Interviewer: The target is small ribosomal subunit protein bS20 from Calorimonas adulescens: MANIKSAKKRIEITRIRTERNKKRKSAIKHWEKEFINAINAGELGKAEENLRQAIRYINKARSKGTLHDNTANRKISRLTIRLNKAKQELSAKEA

The starting design is an antibody Fv, numbered sequentially along each chain: VH: EVQLQQSGPELVKPGASVKVSCKASGYTFTNYEIYWVKQNHGESLEWIAYIDSYDDDTFYNQKFQGKATVTLDKSSSTAFMHLNSLTSEDSAVYYCARIGSSSFFWGQGTLVTVSA VL: QAVVTQESALTTSPGETVTLTCRSSTGAFRKNEYVNWVQEKPDHLFSGLIGVTSKRFPGVPARFSGSLTGDKAVLTITGAQTEDEAIYFCALELIDSLVFGGGTKLTVL

Backbone model:
Amino acid sequence: MANIKSAKKRIEITRIRTERNKKRKSAIKHWEKEFINAINAGELGKAEENLRQAIRYINKARSKGTLHDNTANRKISRLTIRLNKAKQELSAKEA
Amino acid sequence: EVQLQQSGPELVKPGASVKVSCKASGYTFTNYEIYWVKQNHGESLEWIAYIDSYDDDTFYNQKFQGKATVTLDKSSSTAFMHLNSLTSEDSAVYYCARIGSSSFFWGQGTLVTVSA
Amino acid sequence: QAVVTQESALTTSPGETVTLTCRSSTGAFRKNEYVNWVQEKPDHLFSGLIGVTSKRFPGVPARFSGSLTGDKAVLTITGAQTEDEAIYFCALELIDSLVFGGGTKLTVL
């Protein structure tokens, strides 16, 4: 009797946590995609705003245990490098 | 042009509740979180809470947990802050604000006066 | 809980360079902990100046600049003007919070 109620509660808690993790990962993918789209369109201002949001959701996922520190650091570094390269390419093109 | 338009001043009695609105325009509402800030009589600023309009996540300053509740209505691009059980210490100007990489927009402020 | 500390008051003269500092109780700022600078003029007029620690917002005079020096975020006003007399807040943008400093009252005489 008590074991069955405890198991049902544990299953419901796990389901809620799984759904929140999916939502966090989906948000990261969304903002990473919007960032890349802005880069490819040459819209550096929009890319900067999208990068800010991507970094926010990556760090939220890190703090909640959805992402490992190393994975989060790598994602942020790669996005930042990508932006810097796009800025350099635009500057060279205008020269 | 980005605008954050807040509801008008409130004069209320101790123990009452107030709901401050913040209507956003000039940008895609779901792309930025909304911050709520308190200023007492021109003193320092205190962050109350923020609400993420993309995933509806909320974060509260521990000092304001149980005092403030933030919500939003995406269809009207409006954020709300509800303050309950008001005392004279809640008398202040309250702001909504939006932060970006190239901006920090502020609402005009909402004066809340709690007077017996 | 992070505490952000600023000078309470500073006095300068027109044409002088003045620096305002912002320090977090948690030590040096992490790479993705952004500092924002906000100006408050009379009648609760708030204007953003600097975001992402060092990026001057569009329309903000070039005399305003933001930087990090050691464990401090710094707002520099190069060639202060009388209209720069105001209260300046730094705001530390964290994942789950926003932390304001106490504000620096700048007087320009």

How does it sit?

Designer: Every structure and binding effect here is a computed prediction, with nothing measured. The antibody lies across a helical, largely basic surface. Heavy-chain E33 forms salt bridges with target R52 and R56, while heavy-chain D52, D55 and D57 surround target K60. Heavy-chain Y32, S101 and S102 hydrogen-bond to target E49. Light-chain E93 pairs with target R52, and light-chain K55 with target E48.

Interviewer: Begin with heavy-chain Y54->F + D55->S + D57->E. What changes?

Designer: The tyrosine rests against target A27, H30 and Y57, and both aspartates pair with K60. Computed binding goes up, making this candidate the running best. The phenylalanine also reaches target W31, the serine hydrogen-bonds to Y57, and the glutamate only grazes K60. Heavy-chain Y35 and Y50 and light-chain E93 gain bonds to target R56. Fuller aromatic packing may help, but the mutations share the credit.

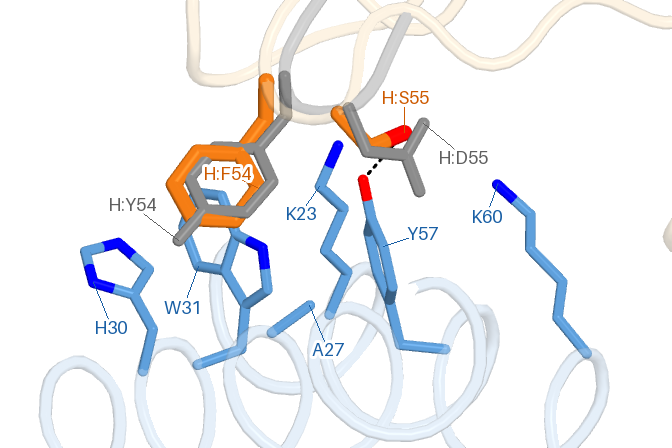
Heavy-chain Y54->F + D55->S near target A27, H30, W31, Y57 and K60, with old side chains gray, new ones orange and target residues blue. These views use one predicted model apiece and draw its polar contacts as dashes; the discussion ignores those that don't recur across predictions.

Interviewer: What about heavy-chain S53->A?

Designer: That serine has no lasting target contact. The mutation is predicted to boost binding and joins the running best. Alanine makes no contact either, but heavy-chain E57 now pairs with target K60, and heavy-chain S101 settles against target E49 and R52. The effect is probably indirect, perhaps through loop shape.

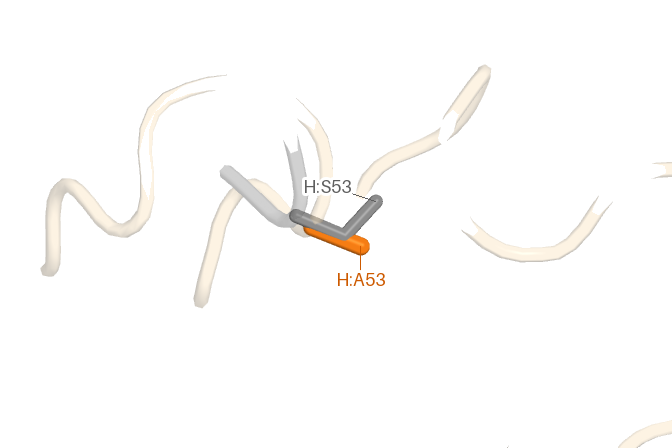
Heavy-chain S53->A, with no target residue close enough to draw.

Interviewer: And heavy-chain Y32->K + F54->H?

Designer: The tyrosine hydrogen-bonds to target E49, and the phenylalanine covers the A27, H30, W31 and Y57 patch. Computed binding goes down sharply. The pose shifts, the lysine forms no salt bridge, and the histidine moves toward target S26. Heavy-chain E33 trades target R52 for K60. The original rings may keep the antibody aligned.

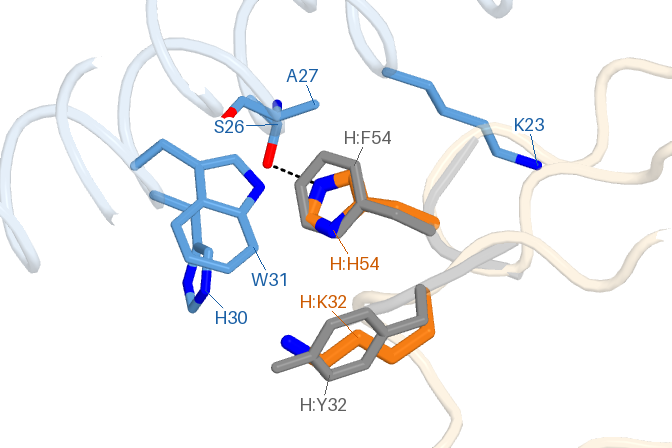
Heavy-chain Y32->K + F54->H near target S26, A27, H30 and W31, with the old binder laid onto the new pose.

Interviewer: Suppose aspartate returns, with heavy-chain S55->D?

Designer: The serine lies against target Y57 and hydrogen-bonds to it. This candidate is expected to be a weaker binder. Aspartate pairs with target K60 instead, and heavy-chain Y35 loses target R56. That lysine already has acidic partners, so another is probably worth less than the bond to the tyrosine.

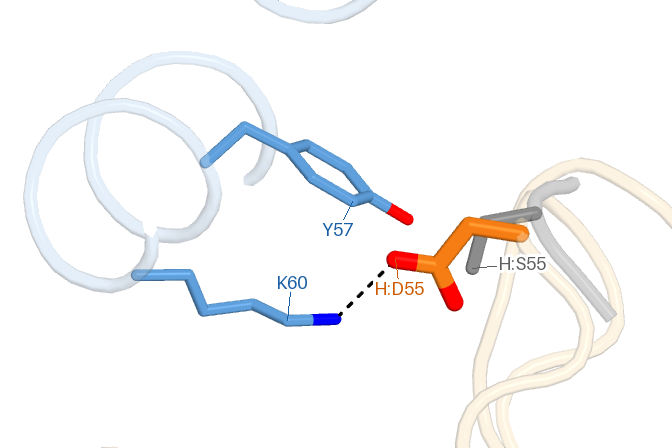
Heavy-chain S55->D beside target Y57 and K60.

Interviewer: How does heavy-chain I99->V + light-chain R30->T fare?

Designer: The isoleucine's backbone hydrogen-bonds to target R52, while the light-chain arginine has no stable contact. Computed binding goes down a long way. Neither replacement engages the target, and heavy-chain E33 also lets go of target R52. The shorter valine may support that site poorly, though this pair cannot separate the effects.

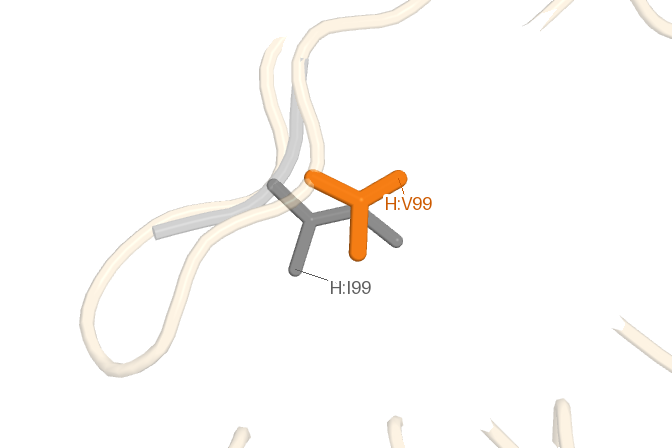
Heavy-chain I99->V, with the old binder laid onto the new pose and no target residue near enough to draw.

Interviewer: Take heavy-chain S55->D + E57->D + light-chain R30->T.

Designer: The serine bonds to target Y57, the glutamate pairs with K60, and the arginine has no steady partner. Together these mutations are predicted to diminish binding greatly. No reliable pose emerges, so contacts cannot explain the result.

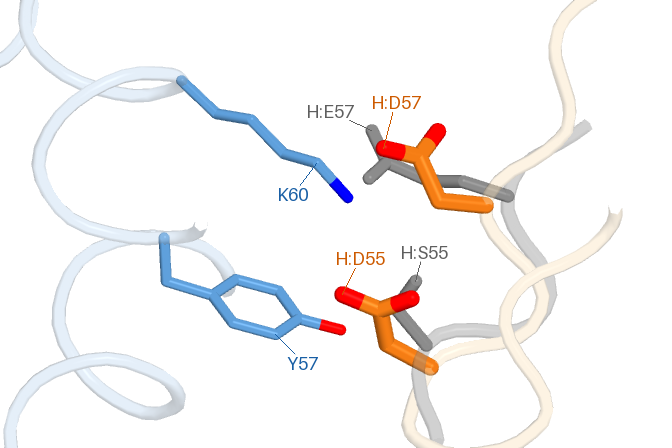
Heavy-chain S55->D + E57->D laid onto the earlier pose, beside target Y57 and K60.

Interviewer: What happens with heavy-chain S55->D + I99->V + S103->G?

Designer: The first two residues hydrogen-bond to target Y57 and R52 respectively, and the third skims E49. The result is expected to be a much weaker binder. Aspartate touches target Y57 and pairs with K60, but both hydrogen bonds vanish, and glycine contacts nothing. Target R56 also loses heavy-chain Y35 and light-chain E93, although it gains heavy-chain D52. Several losses probably add up.

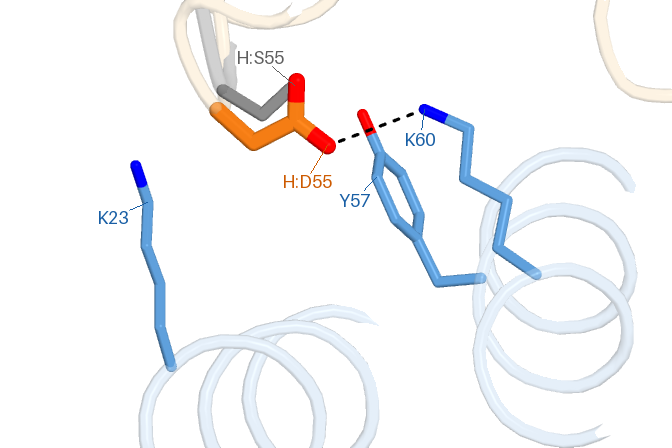
Heavy-chain S55->D near target K23, Y57 and K60.

Interviewer: And heavy-chain Y32->R + S55->W + E57->W?

Designer: These residues hold target E49, Y57 and K60, respectively. Computed binding goes down steeply. The placement is too uncertain to read contacts from, so crowding by the bulky tryptophans is only a guess.

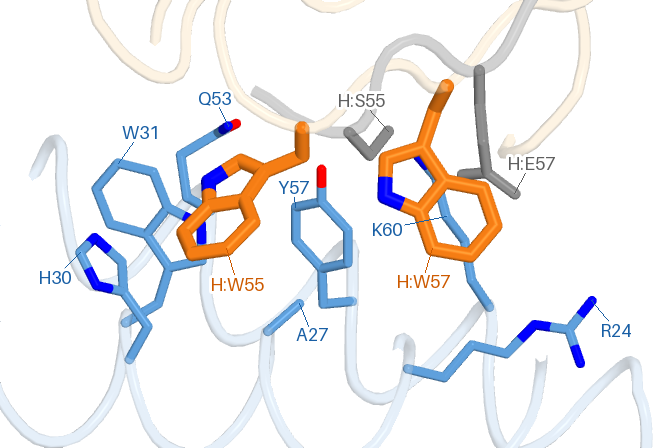
Heavy-chain S55->W + E57->W laid onto the earlier pose, near target H30, W31, Y57 and K60.

Interviewer: What does heavy-chain I99->V do alone?

Designer: Again, the contact at stake is the backbone hydrogen bond to target R52. The mutation is predicted to diminish binding. That bond disappears, heavy-chain E33 switches from target R52 to K60, and heavy-chain F54 loses target W31 and Y57. Valine offers the same backbone atoms, so isoleucine's extra carbon probably helps position them.

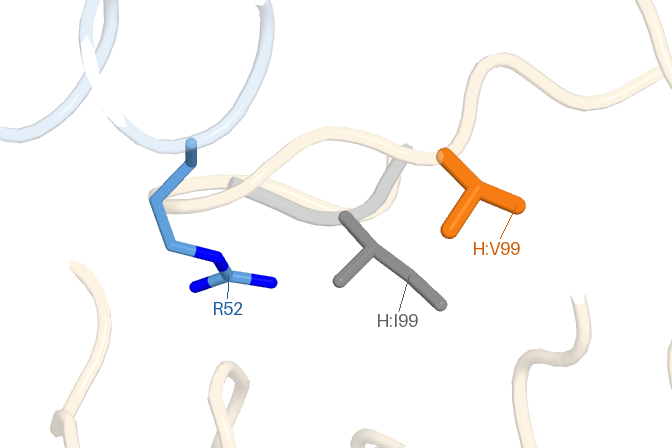
Heavy-chain I99->V beside target R52.

Interviewer: Consider heavy-chain I99->V + S103->D + light-chain N32->D.

Designer: The isoleucine bonds to target R52, while the serine and asparagine only brush E49 and N59. Computed binding goes down substantially. Neither aspartate finds a salt bridge, valine hardly reaches target R52, and heavy-chain E33 loses that arginine. Placing an acid near target E49 may add repulsion to the valine's cost.

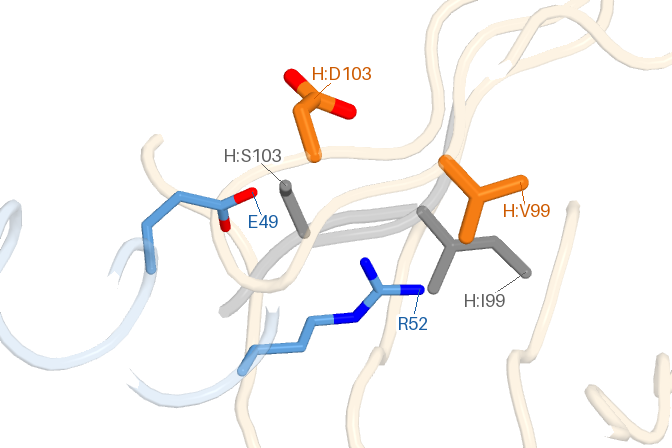
Heavy-chain I99->V + S103->D near target E49 and R52.

Interviewer: How about heavy-chain Y50->E?

Designer: The tyrosine hydrogen-bonds to target R56. This candidate is expected to be a weaker binder. Glutamate forms salt bridges with target R56 and K60, yet heavy-chain Y35 and light-chain E93 lose their hold on that arginine. In an already acidic site, the added charge seems to displace useful partners.

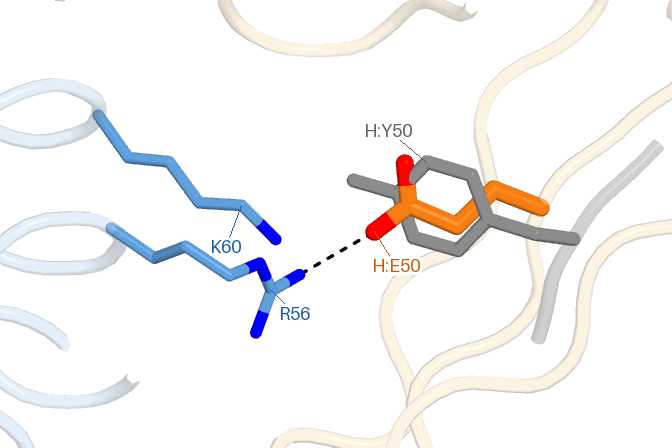
Heavy-chain Y50->E beside target R56 and K60.

Interviewer: What comes of heavy-chain F54->Y + S101->F + light-chain K55->R?

Designer: The phenylalanine covers the target's aromatic patch, the serine hydrogen-bonds to E49, and the lysine pairs with E48. Computed binding goes down. The new tyrosine keeps only target A27 and H30. Heavy-chain F101 retains the packing and backbone bond but lacks serine's hydrogen-bonding hydroxyl, and the new arginine misses target E48. Any of these losses could contribute.

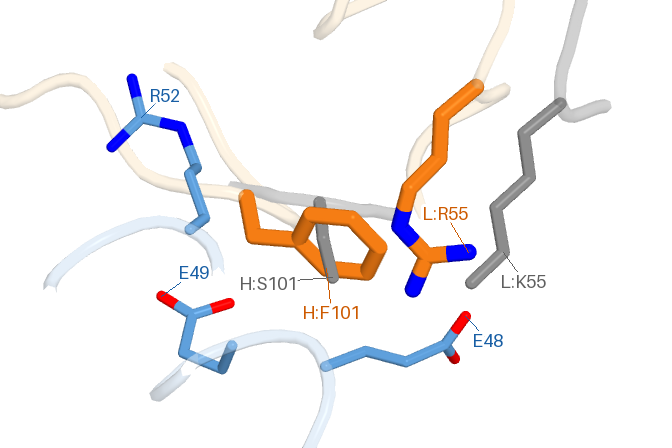
Heavy-chain S101->F + light-chain K55->R near target E48, E49 and R52.

Interviewer: And heavy-chain F54->Y + light-chain N32->Y + L98->N?

Designer: The phenylalanine sits on its patch, the asparagine grazes target N59, and the leucine has no regular contact. This combination is predicted to diminish binding severely. Light-chain Y32 gains packing against target I55, N59 and I76, but heavy-chain Y54 leaves target W31 and Y57 and bonds to the S26 backbone. Heavy-chain S55 loses target Y57 too. These disruptions apparently outweigh the added surface.

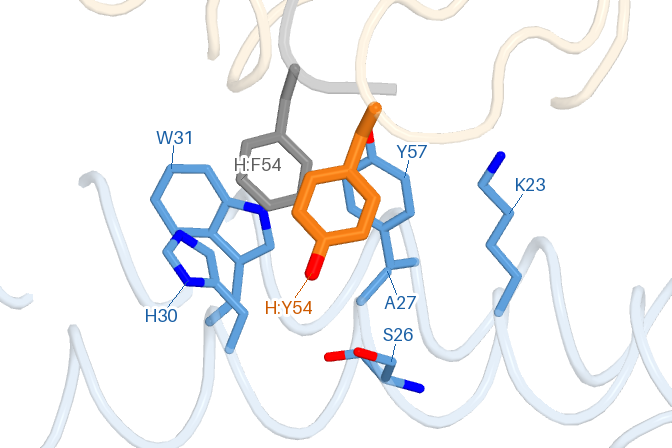
Heavy-chain F54->Y near target S26, A27, H30, W31 and Y57.

Interviewer: What about light-chain Y34->W + L94->W?

Designer: The tyrosine scarcely meets target I55, and the leucine just skims R56. The candidate is expected to be a stronger binder and becomes the running best. Light-chain W34 lies against target R52, I55 and R56, while light-chain W94 hydrogen-bonds through its backbone to target R56. Light-chain N32 also closes onto target I55. A broad indole plausibly suits both isoleucine and long arginine side chains, though neither mutation is isolated.

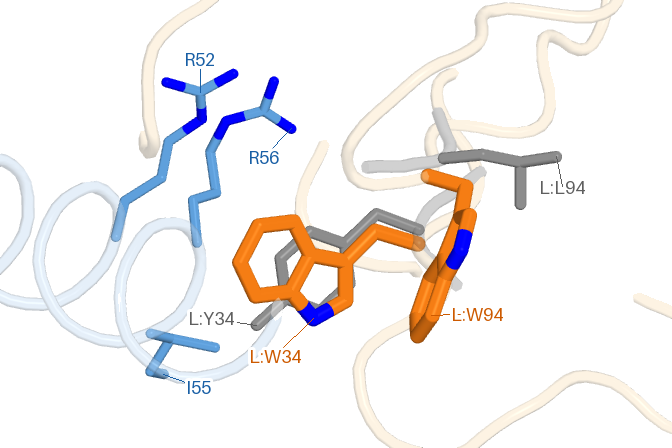
Light-chain Y34->W + L94->W beside target R52, I55 and R56.

Interviewer: From there, heavy-chain F54->L + light-chain W94->E?

Designer: The phenylalanine covers the aromatic patch, and the tryptophan's backbone holds target R56. Computed binding goes down markedly. Leucine touches the same patch, but glutamate loses the backbone bond without forming a salt bridge. Heavy-chain Y32 releases target E49, and heavy-chain E33 releases target R52. Ring shape may matter for seating the wider interface.

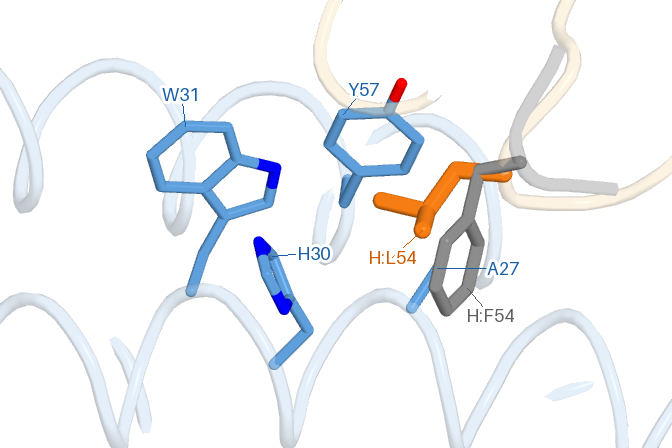
Heavy-chain F54->L near target A27, H30, W31 and Y57, with the old binder laid onto the new pose.

Interviewer: How does heavy-chain D52->E + F54->N compare?

Designer: The aspartate bonds to target Y57 and K60, next to the phenylalanine's patch. This is expected to be a far weaker binder. Glutamate keeps the salt bridge, but asparagine exchanges all the ring's packing for a hydrogen bond to target Y57. Heavy-chain E33 again loses target R52. Losing the nonpolar cover is a likely cause.

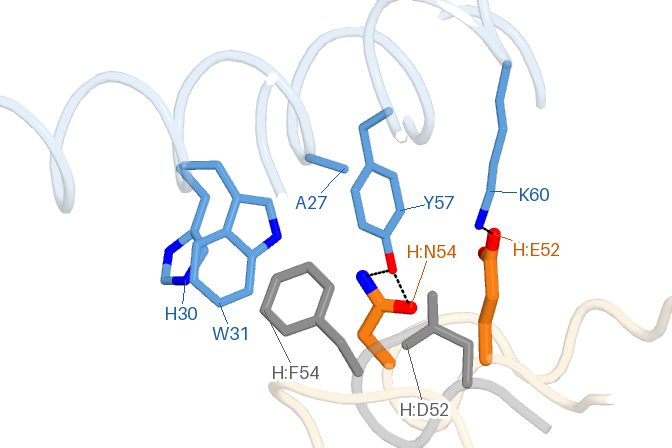
Heavy-chain D52->E + F54->N near target A27, H30, W31, Y57 and K60.

Interviewer: And heavy-chain Y32->N + F54->Y?

Designer: The tyrosine rests on target E49 and hydrogen-bonds to it, while the phenylalanine spans the patch. The pair is predicted to diminish binding. Asparagine only brushes target E49, R52 and Q53, and the new tyrosine misses Y57. Asparagine may be too short, and the added hydroxyl may displace the ring.

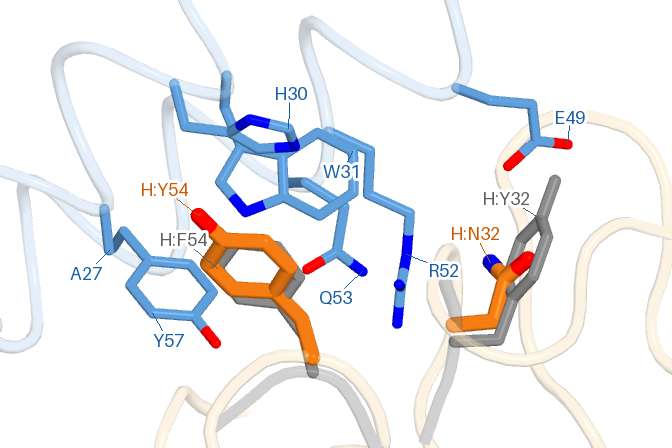
Heavy-chain Y32->N + F54->Y near target H30, W31, E49, Q53 and Y57.

Interviewer: Which design is best overall?

Designer: The one carrying heavy-chain S53->A + Y54->F + D55->S + D57->E and light-chain Y34->W + L94->W. It is expected to be a much stronger binder than the start, and its interface is confidently modelled.

Its sequence is: VH: EVQLQQSGPELVKPGASVKVSCKASGYTFTNYEIYWVKQNHGESLEWIAYIDAFSDETFYNQKFQGKATVTLDKSSSTAFMHLNSLTSEDSAVYYCARIGSSSFFWGQGTLVTVSA VL: QAVVTQESALTTSPGETVTLTCRSSTGAFRKNEWVNWVQEKPDHLFSGLIGVTSKRFPGVPARFSGSLTGDKAVLTITGAQTEDEAIYFCALEWIDSLVFGGGTKLTVL

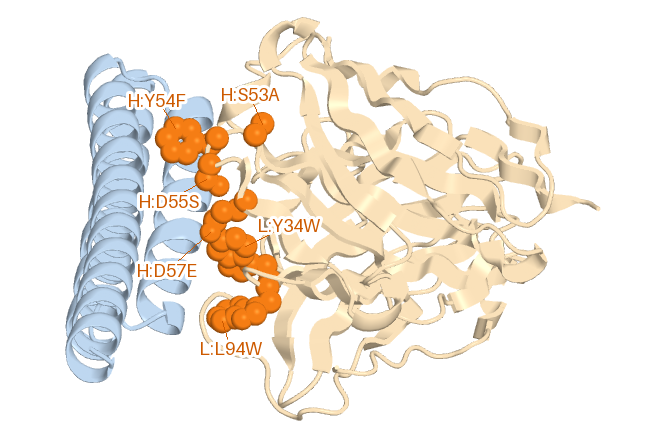
The final complex, with the target pale blue, the binder pale orange and side chains that differ from the start as orange spheres.

Interviewer: What does this target want from a binder?

Designer: The predictions favor well-placed acids flanked by aromatic packing. Target R52 and R56 take salt bridges from heavy-chain E33 and light-chain E93, supported by hydrogen bonds from heavy-chain Y35, Y50 and the I99 backbone. Heavy-chain D52 and E57 serve target K60. Target E49 suits the hydroxyls of heavy-chain Y32 and S101, and target E48 the charge of light-chain K55.

On one flank, they favor heavy-chain F54 over target A27, H30, W31 and Y57, with alanine at heavy-chain 53 and a small hydrogen-bonding serine at 55. On the other, they favor light-chain W34 and W94 together, around target I55 and R56. The evidence for those three rings comes only from combined mutations.

They disfavor extra acids at heavy-chain 50 or 55, shortening heavy-chain I99, and combinations that replace heavy-chain Y32 or F54. A recurring warning sign is heavy-chain E33 leaving target R52 for K60. Even on this basic surface, a new salt bridge can cost more predicted binding than it adds when it displaces existing contacts.